Mutating a nanobody against a bacterial DUF6883 protein

The target was a bacterial DUF6883 domain-containing protein, with this sequence: MLLENANKAIIDIRKLRDYCLSKSHPRGKHKANVFEKVINLEAKDANKLKVLLYKAVNNSDAKFLTKDNFGSRYQIDFQIENNNKIATIRSLWIVRNEDGIPRLITCYVL

The starting nanobody, numbered sequentially along its chain, was: DVQLQASGGGSVQAGGSLRLSCVASQNVDKFIFVGWYRQVPGSQRERVALIAAEYISYAGSVEGRFTISRDNAKNSIYLQMNNLKPEDSAVYYCRAGGRNSYWGQGTQVTVSS

The predicted pose of the binder on its target:
């Protein structure tokens, strides 16, 4: 089942460039190393990853994880190919109770 | 389950052109990526061209000669191959990926001198 309001999804590019794909971020560097090693995505590719995440949230079924006072959390897994390598990306989303709009929490290579 | 059907291969002289087609059993806009790969006997399949959302990439050996495109209304992916060379001879496969990835049947391209 697709997320409601997926076409309005918010993906903060800084979360990708400065966290998920940043090899210098204290908590994100392990994700960034895997992105680079497995499919050659780096911080400079943040815009490409954002566009792929936007396509994924609009076209892939979401798995409900949990709900709390702030919203409902979902998982969307999808495959991408880069440089003849293929990987599955796990993306985590929150749909906030107050507006029902999906927001990217994080993503990483499985 | 998704099915992909590739067609348009054949024999052509060097310098000629061919257009490959791949029809999907579902809307091609729903895939995260679509592309064309080729395989020469004794080698692994290699990427020829790929569309991933708005990003298009080509293998260096075909850049400037090949063009990948898609037509969402026809659920189709195309590879226009111009100025063909004998080294372009291979079995060509279309591929589409989302939660899973899928391969089309191969279509043979043979380029003679």
């Amino acid at each position: 089942m697709l997320l409601e309001n997926a076409n309005k999804a918010i993906i903060d590019i800084r979360k990708l460039r400065d966290y998920c794909l940043s090899k210098s971020h204290p908590r994100g560097k392990h994700k960034a190393n895997v992105f680079e090693k497995v499919i050659n995505l780096e911080a400079k590719d943040a815009n490409k990853l954002k566009v792929l995440l936007y396509k994924a949230v609009n076209n892939s079924d979401a798995k409900f994880l949990t709900k709390d006072n702030f919203g409902s959390r979902y998982q969307i897994d999808f495959q991408i190919e880069n440089n003849n390598k293929i990987a599955t990306i796990r993306s985590l989303w929150i749909v906030r109770n107050e507006d029902g709009i999906p927001r990217l929490i994080t993503c990483y290579v499985l | 389950d998704v099915q992909l059907q590739a067609s348009g291969g054949g024999s052509v002289q060097a310098g000629g052109s061919l257009r490959l087609s791949c029809v999907a059993s579902q809307n091609v806009d729903k895939f995260i990526f679509v592309g064309w790969y080729r395989q020469v006997p004794g080698s692994q399949r290699e990427r020829v061209a790929l569309i991933a959302a708005e990003y298009i990439s080509y293998a260096g050996s075909v850049e400037g000669r090949f063009t990948i495109s898609r037509d969402n209304a026809k659920n189709s992916i195309y590879l226009q191959m111009n100025n063909l060379k004998p080294e372009d001879s291979a079995v060509y496969y279309c591929r589409a990926g989302g939660r899973n990835s899928y391969w089309g049947q191969g279509t043979q391209v043979t380029v003679s001198s």

All structures and outcomes here were predicted by computer, and none was tested experimentally.

1. We begin with N100G, which made a poorer predicted binder than the starting design, our first reference. The nanobody's Asn100, in CDR3, had only grazed the target's Gln79, and with glycine there the complex could not be modelled with confidence. So faint a contact hardly explains the result, though glycine may have made the loop too flexible.

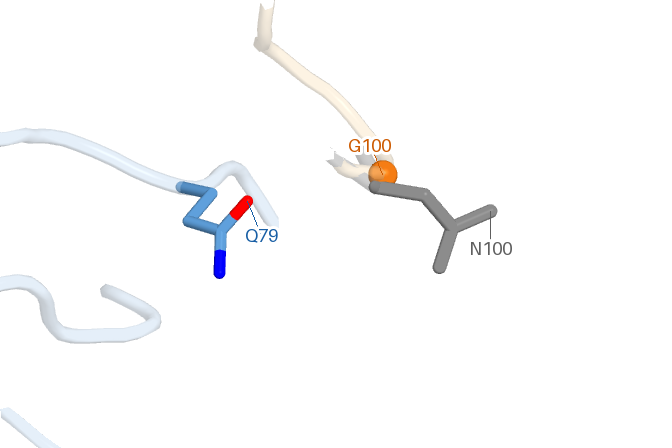
The N100G mutation near the target's Gln79, with the old side chain in gray, the new one in orange and target residues in blue. The close-ups each come from a single predicted structure, whose polar contacts are dashed; the description keeps to bonds found in a majority of the models.

2. Next came F33L/A52E/A53Q, which ranked far lower. In CDR1, Phe33 had lain against the target's Gln79, Ile80, Glu81 and Ile86, while Ala52 and Ala53 in CDR2 sat at the edge of contact with the target helix carrying Leu52. No reliable pose emerged. Losing the aromatic ring or crowding the helix could have been responsible, but this round could not separate the mutations.

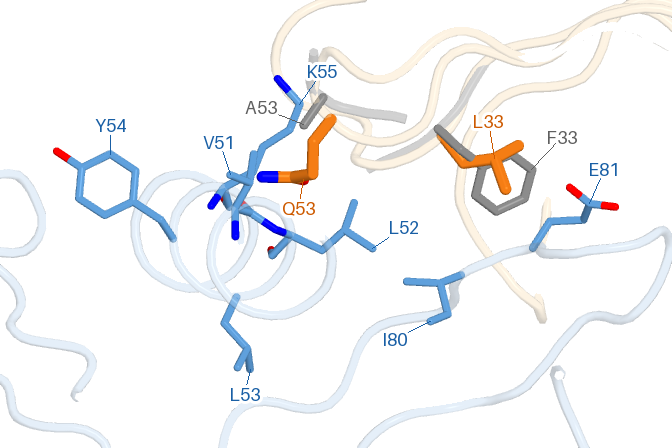
F33L and A53Q laid onto the reference pose, with target residues including Val51, Leu52, Lys55, Ile80 and Glu81.

3. A52E on its own was predicted to boost binding, and it became the reference. Where alanine had just brushed the target's Leu52, glutamate formed a salt bridge with Lys48, rested against Ile80 and hydrogen-bonded to the backbone of Glu81. The longer, charged side chain apparently tied the target's helix and strand to the same point on CDR2. The nanobody's Tyr37 also gained a hydrogen bond to Glu81, although its Asp29 lost a salt bridge to the target's Lys55. The previous round's drop therefore probably involved F33L or A53Q.

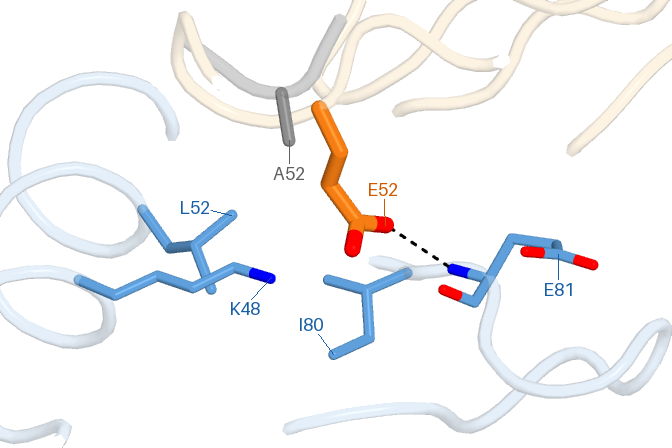
A52E among the target's Lys48, Leu52, Ile80 and Glu81.

4. With Y55W/G98L/R99K, the design was a far better predicted binder, and all three mutations were carried forward. In CDR2, Tyr55 had leaned on the target's Lys48, and the larger tryptophan covered Val51 as well. In CDR3, Leu98 kept glycine's backbone-to-backbone hydrogen bond with the target's Gln79 and added side-chain contact with Asn59 and Ser60. Lys99, like the arginine before it, only skimmed the target strand from Asp77 to Gln79. Burying more surface at both sites is a plausible explanation, but no single mutation can take the credit.

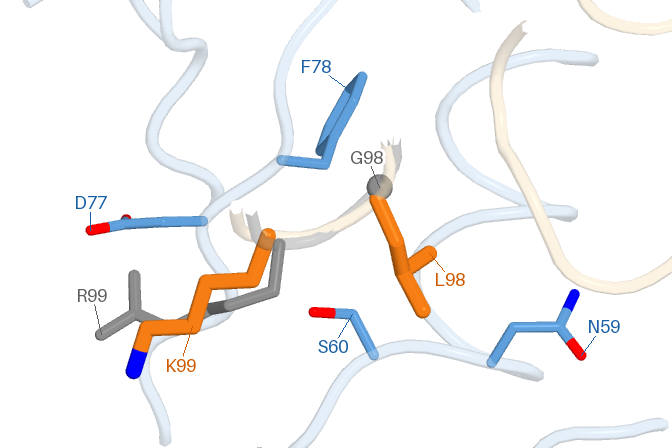
G98L and R99K beside the target's Asn59, Ser60, Asp77 and Phe78.

5. The reversion E52A was computed to be highly unfavorable. Alanine could supply neither the salt bridge to the target's Lys48 nor the hydrogen bond to the Glu81 backbone, and the prediction no longer settled on a trustworthy pose. Even with the round 4 mutations in place, the interface seemed to depend on this glutamate.

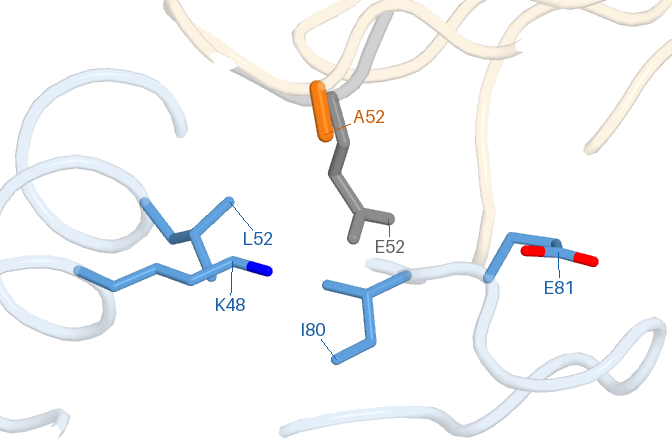
E52A laid onto the reference pose, near the target's Lys48, Leu52, Ile80 and Glu81.

6. S101F was expected to hurt badly. Ser101, in CDR3, had hydrogen-bonded to the target's Gln79 through both its backbone and its side chain, and the variant could not be placed with confidence. Phenylalanine has no hydroxyl and needs much more room, so it probably suited this small polar site poorly.

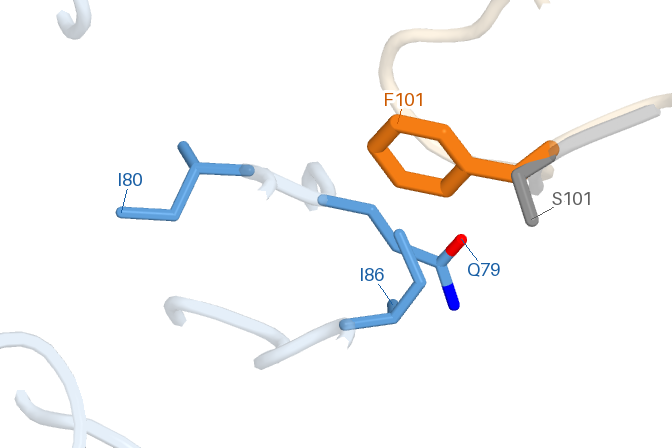
S101F laid onto the reference pose, next to the target's Gln79, Ile80 and Ile86.

7. I32F, in CDR1, ranked much lower. Ile32 had nestled against the target's Lys55, Ala56 and Phe78, where helix meets strand. Phenylalanine kept these partners and reached Leu52 too, but the nanobody's Leu98 came away from Asn59 and Ser60, and its Ser101 lost the side-chain hydrogen bond to Gln79. The ring may have been too bulky, gaining contact locally while dislodging CDR3.

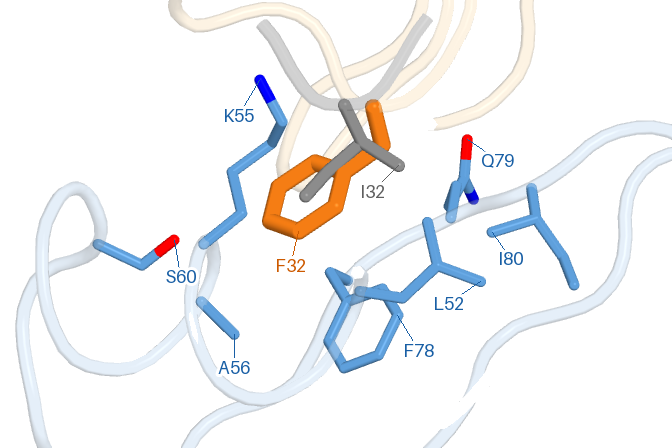
I32F with the target's Leu52, Lys55, Ala56 and Phe78 among the surrounding residues.

8. G97A, in CDR3, was computed to be favorable and joined the reference. Glycine had made no lasting contact, and alanine only just reached the target's Gln79. Elsewhere, the nanobody's Ile32 picked up the target's Ile80, and framework residue Arg47 settled against Asn84. Meanwhile its Glu52 left Ile80 and lay near the like-charged Glu81, Arg95 eased off Ile86, and Ser101 lost its backbone hydrogen bond to Gln79. These trades give no clear explanation, but alanine may have steadied the loop by restricting its backbone.

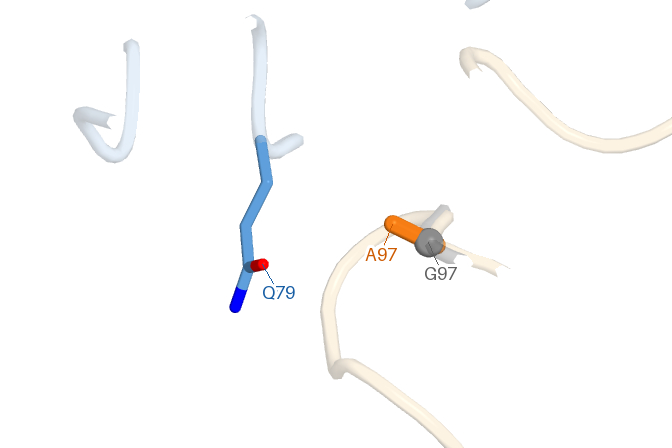
G97A alongside the target's Gln79.

9. The combination I32S/F33M/R95Q was predicted to diminish binding sharply. Ser32 still touched the target's Phe78 and found a hydrogen bond to the Gln79 backbone, but it gave up isoleucine's contacts with Lys55, Ala56 and Ile80. Met33 retained phenylalanine's partners, and Gln95 in CDR3 remained peripheral, as arginine had been. Leaving a largely hydrophobic site underfilled at position 32 is a likely cost, although the other mutations may have contributed.

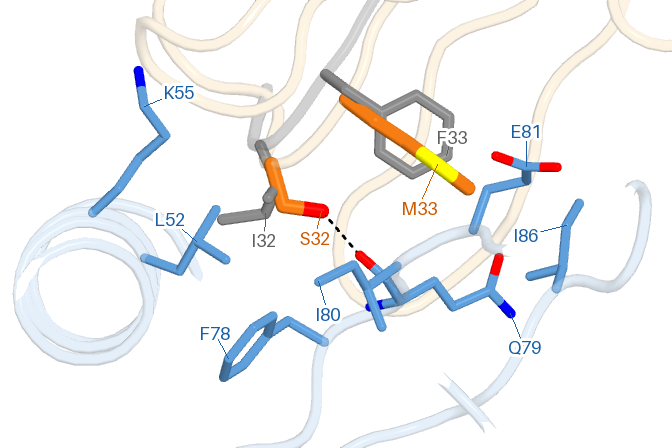
I32S and F33M, with target residues including Lys55, Phe78, Gln79, Ile80, Glu81 and Ile86.

10. F31W gave a much poorer predicted binder. Both the old and the new ring at this CDR1 position made only glancing contact with the target's Lys55. Farther off, the nanobody's Arg47 lost its packing against the target's Asn84, and its Lys99 lost a backbone hydrogen bond to Gln79. The local contacts do not account for so large a drop.

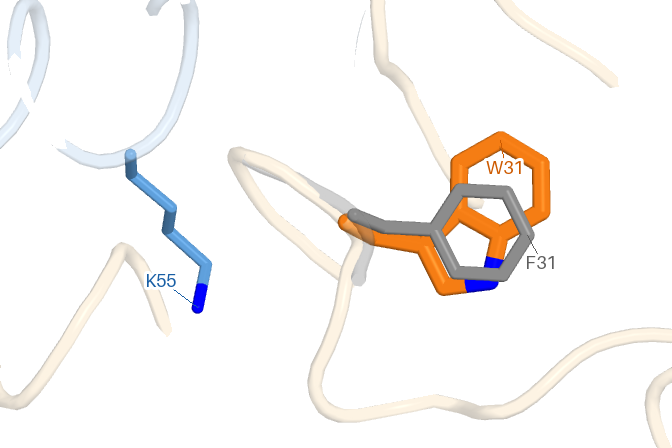
F31W near the target's Lys55.

11. At the same position, F31D also ranked far lower. Aspartate might have seemed a natural partner for the target's Lys55, but it made no stable contact, and the nanobody adopted another pose. Since both a larger ring and a small acid fared badly, Phe31 may have served mainly to hold CDR1 in shape.

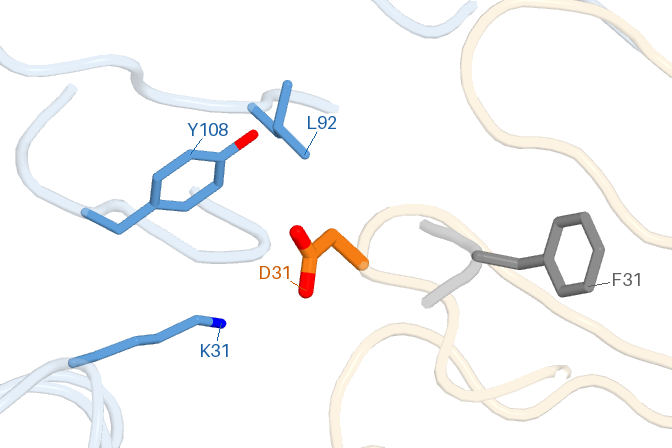
F31D with the reference nanobody laid onto the variant's pose, showing the target's Lys31, Leu92 and Tyr108.

12. S57D/R95D/S101T was expected to hurt considerably. The nanobody again bound differently in the model: Asp57 in CDR2, replacing a serine at the fringe of the target's Glu81, now touched Phe70 and formed a salt bridge with Arg96. Asp95 and Thr101 had no lasting partners, so the hydrogen bond from position 101 to the target's Gln79 was gone. The added negative charge may have disfavored the original site near Glu81, and a new salt bridge elsewhere did not compensate.

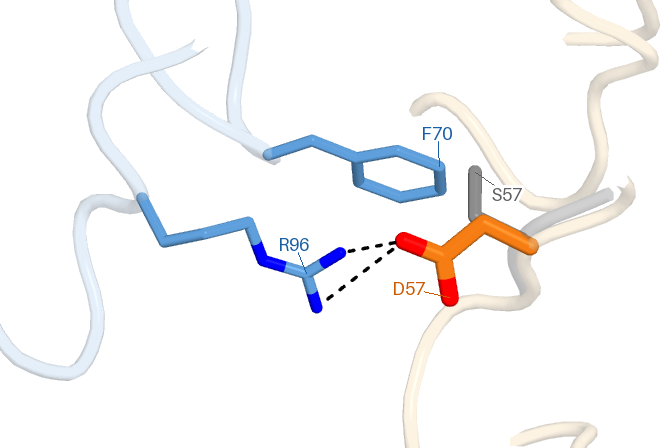
S57D with the reference nanobody laid onto the variant's pose, showing the target's Phe70 and Arg96.

13. W55L/S57N/R95L was computed to be strongly unfavorable. Trp55 had covered the target's Lys48 and Val51, whereas leucine held on to neither. Asn57 made no persistent contact, and Leu95 only grazed the target's Ile86. The nanobody's Ile32 also slipped off Ile80. The result fitted a need for a broad ring at position 55, without isolating that mutation.

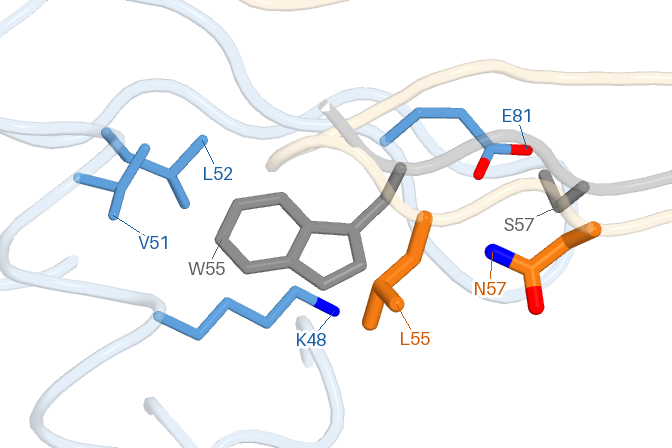
W55L and S57N facing the target's Lys48, Val51, Leu52 and Glu81.

14. K30M/R95S/N100T was predicted to diminish binding greatly. Met30, in CDR1, lay against the target's Asn59 just as lysine had, and Thr100 stayed at the margin of Gln79. Ser95 lost arginine's faint contacts with the target's Gln79 and Ile86. As in round 10, the nanobody's Arg47 left Asn84 and its Lys99 lost the backbone bond to Gln79. Such modest changes leave the size of the drop unexplained.

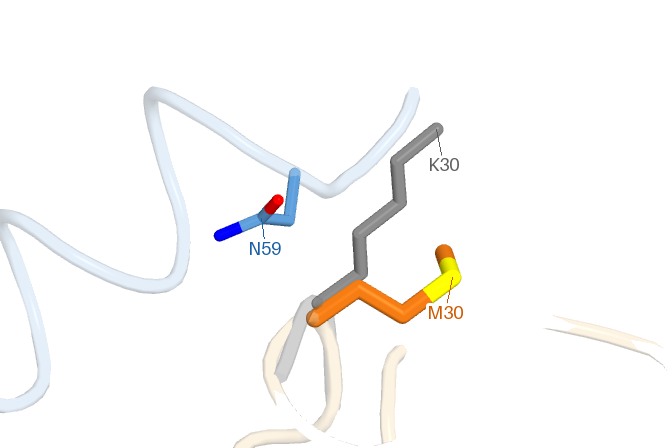
K30M beside the target's Asn59.

15. D29R/I32L/S101R ranked far below the reference, with no dependable pose. Asp29, in CDR1, had formed a salt bridge and a backbone hydrogen bond with the target's Lys55, so arginine would have put like charges together. Leucine changed the shape of the side chain fitted between the target's helix and strand, and Arg101 replaced the small serine that had bonded to Gln79. Any of these could have mattered.

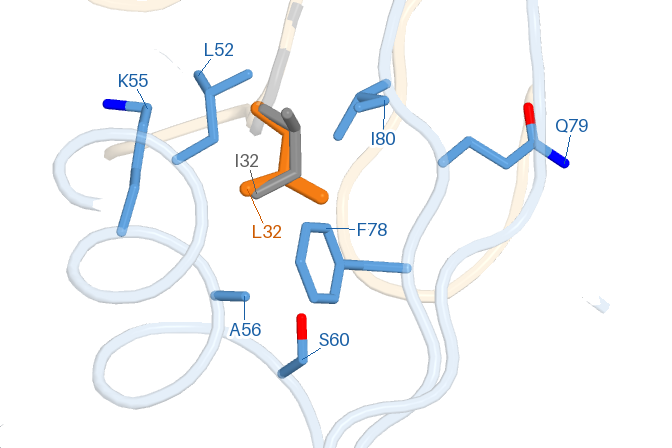
I32L laid onto the reference pose, with target residues including Lys55, Ala56, Phe78 and Ile80.

16. R95A/L98S/K99N, all within CDR3, was a poorer predicted binder. Ala95 no longer reached the target. Ser98 kept the backbone pairing with the target's Gln79 but lost leucine's contact with Asn59. Lys99 had rested on the target's Asp77 and bonded to Gln79, whereas Asn99 touched Ser60 and Asp61 and hydrogen-bonded to the backbones of Asp61 and Asp77. The nanobody's Asp29 also lost its salt bridge to Lys55, and its Ile32 left Ile80. The new polar contacts apparently did not repay these losses.

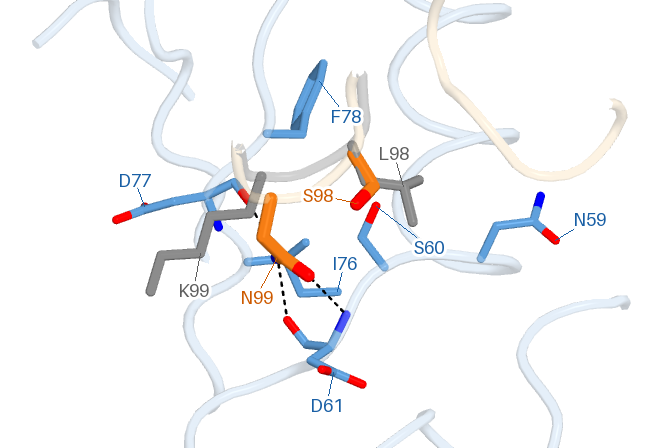
L98S and K99N, with target residues including Asn59, Ser60, Asp61 and Asp77.

The best design was thus the reference from round 8, carrying A52E/Y55W/G97A/G98L/R99K. It was a far better predicted binder than the start, with a confidently modelled interface, and its sequence was: DVQLQASGGGSVQAGGSLRLSCVASQNVDKFIFVGWYRQVPGSQRERVALIEAEWISYAGSVEGRFTISRDNAKNSIYLQMNNLKPEDSAVYYCRAALKNSYWGQGTQVTVSS

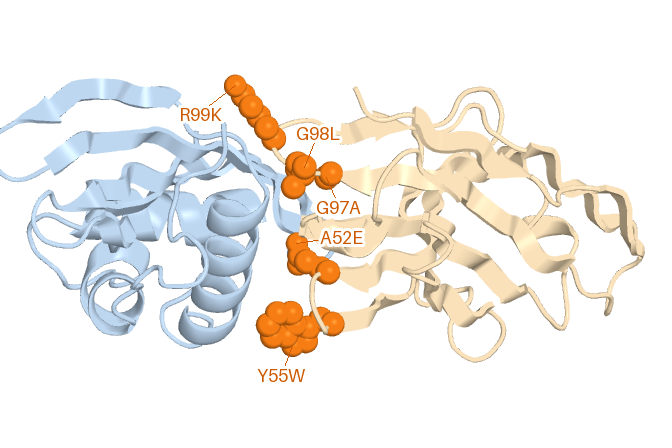
The whole final complex, with the target in pale blue, the nanobody in pale orange and the side chains that differ from the start as orange spheres.

So what did this target want? The predictions favored a nanobody spanning its helix from Lys48 to Asn59 and its strand from Asp77 to Glu81. Along the helix, they favored glutamate at nanobody position 52 to pair with Lys48, a broad aromatic at 55 over Lys48 and Val51, and aspartate at 29 facing Lys55. Between helix and strand, they favored isoleucine at 32, with Phe33 lying across the strand and the framework's Arg47 forming a salt bridge with the target's Glu81. In CDR3, they favored alanine at 97, leucine at 98 with its backbone paired to the target's Gln79, lysine at 99 beside Asp77, and a small hydrogen-bonding serine at 101. Support was most direct at positions 32, 52, 97 and 101, which were each changed alone.

The predictions argued against removing the acid at 52, putting a bulky ring at 32 or 101, or placing glycine at 100. They also favored leaving the nanobody's Phe31 and Arg95 alone, despite how little either touched the target. Both replacements of Phe31 ranked far lower, and every variant lacking Arg95 ranked lower, though always with other mutations present.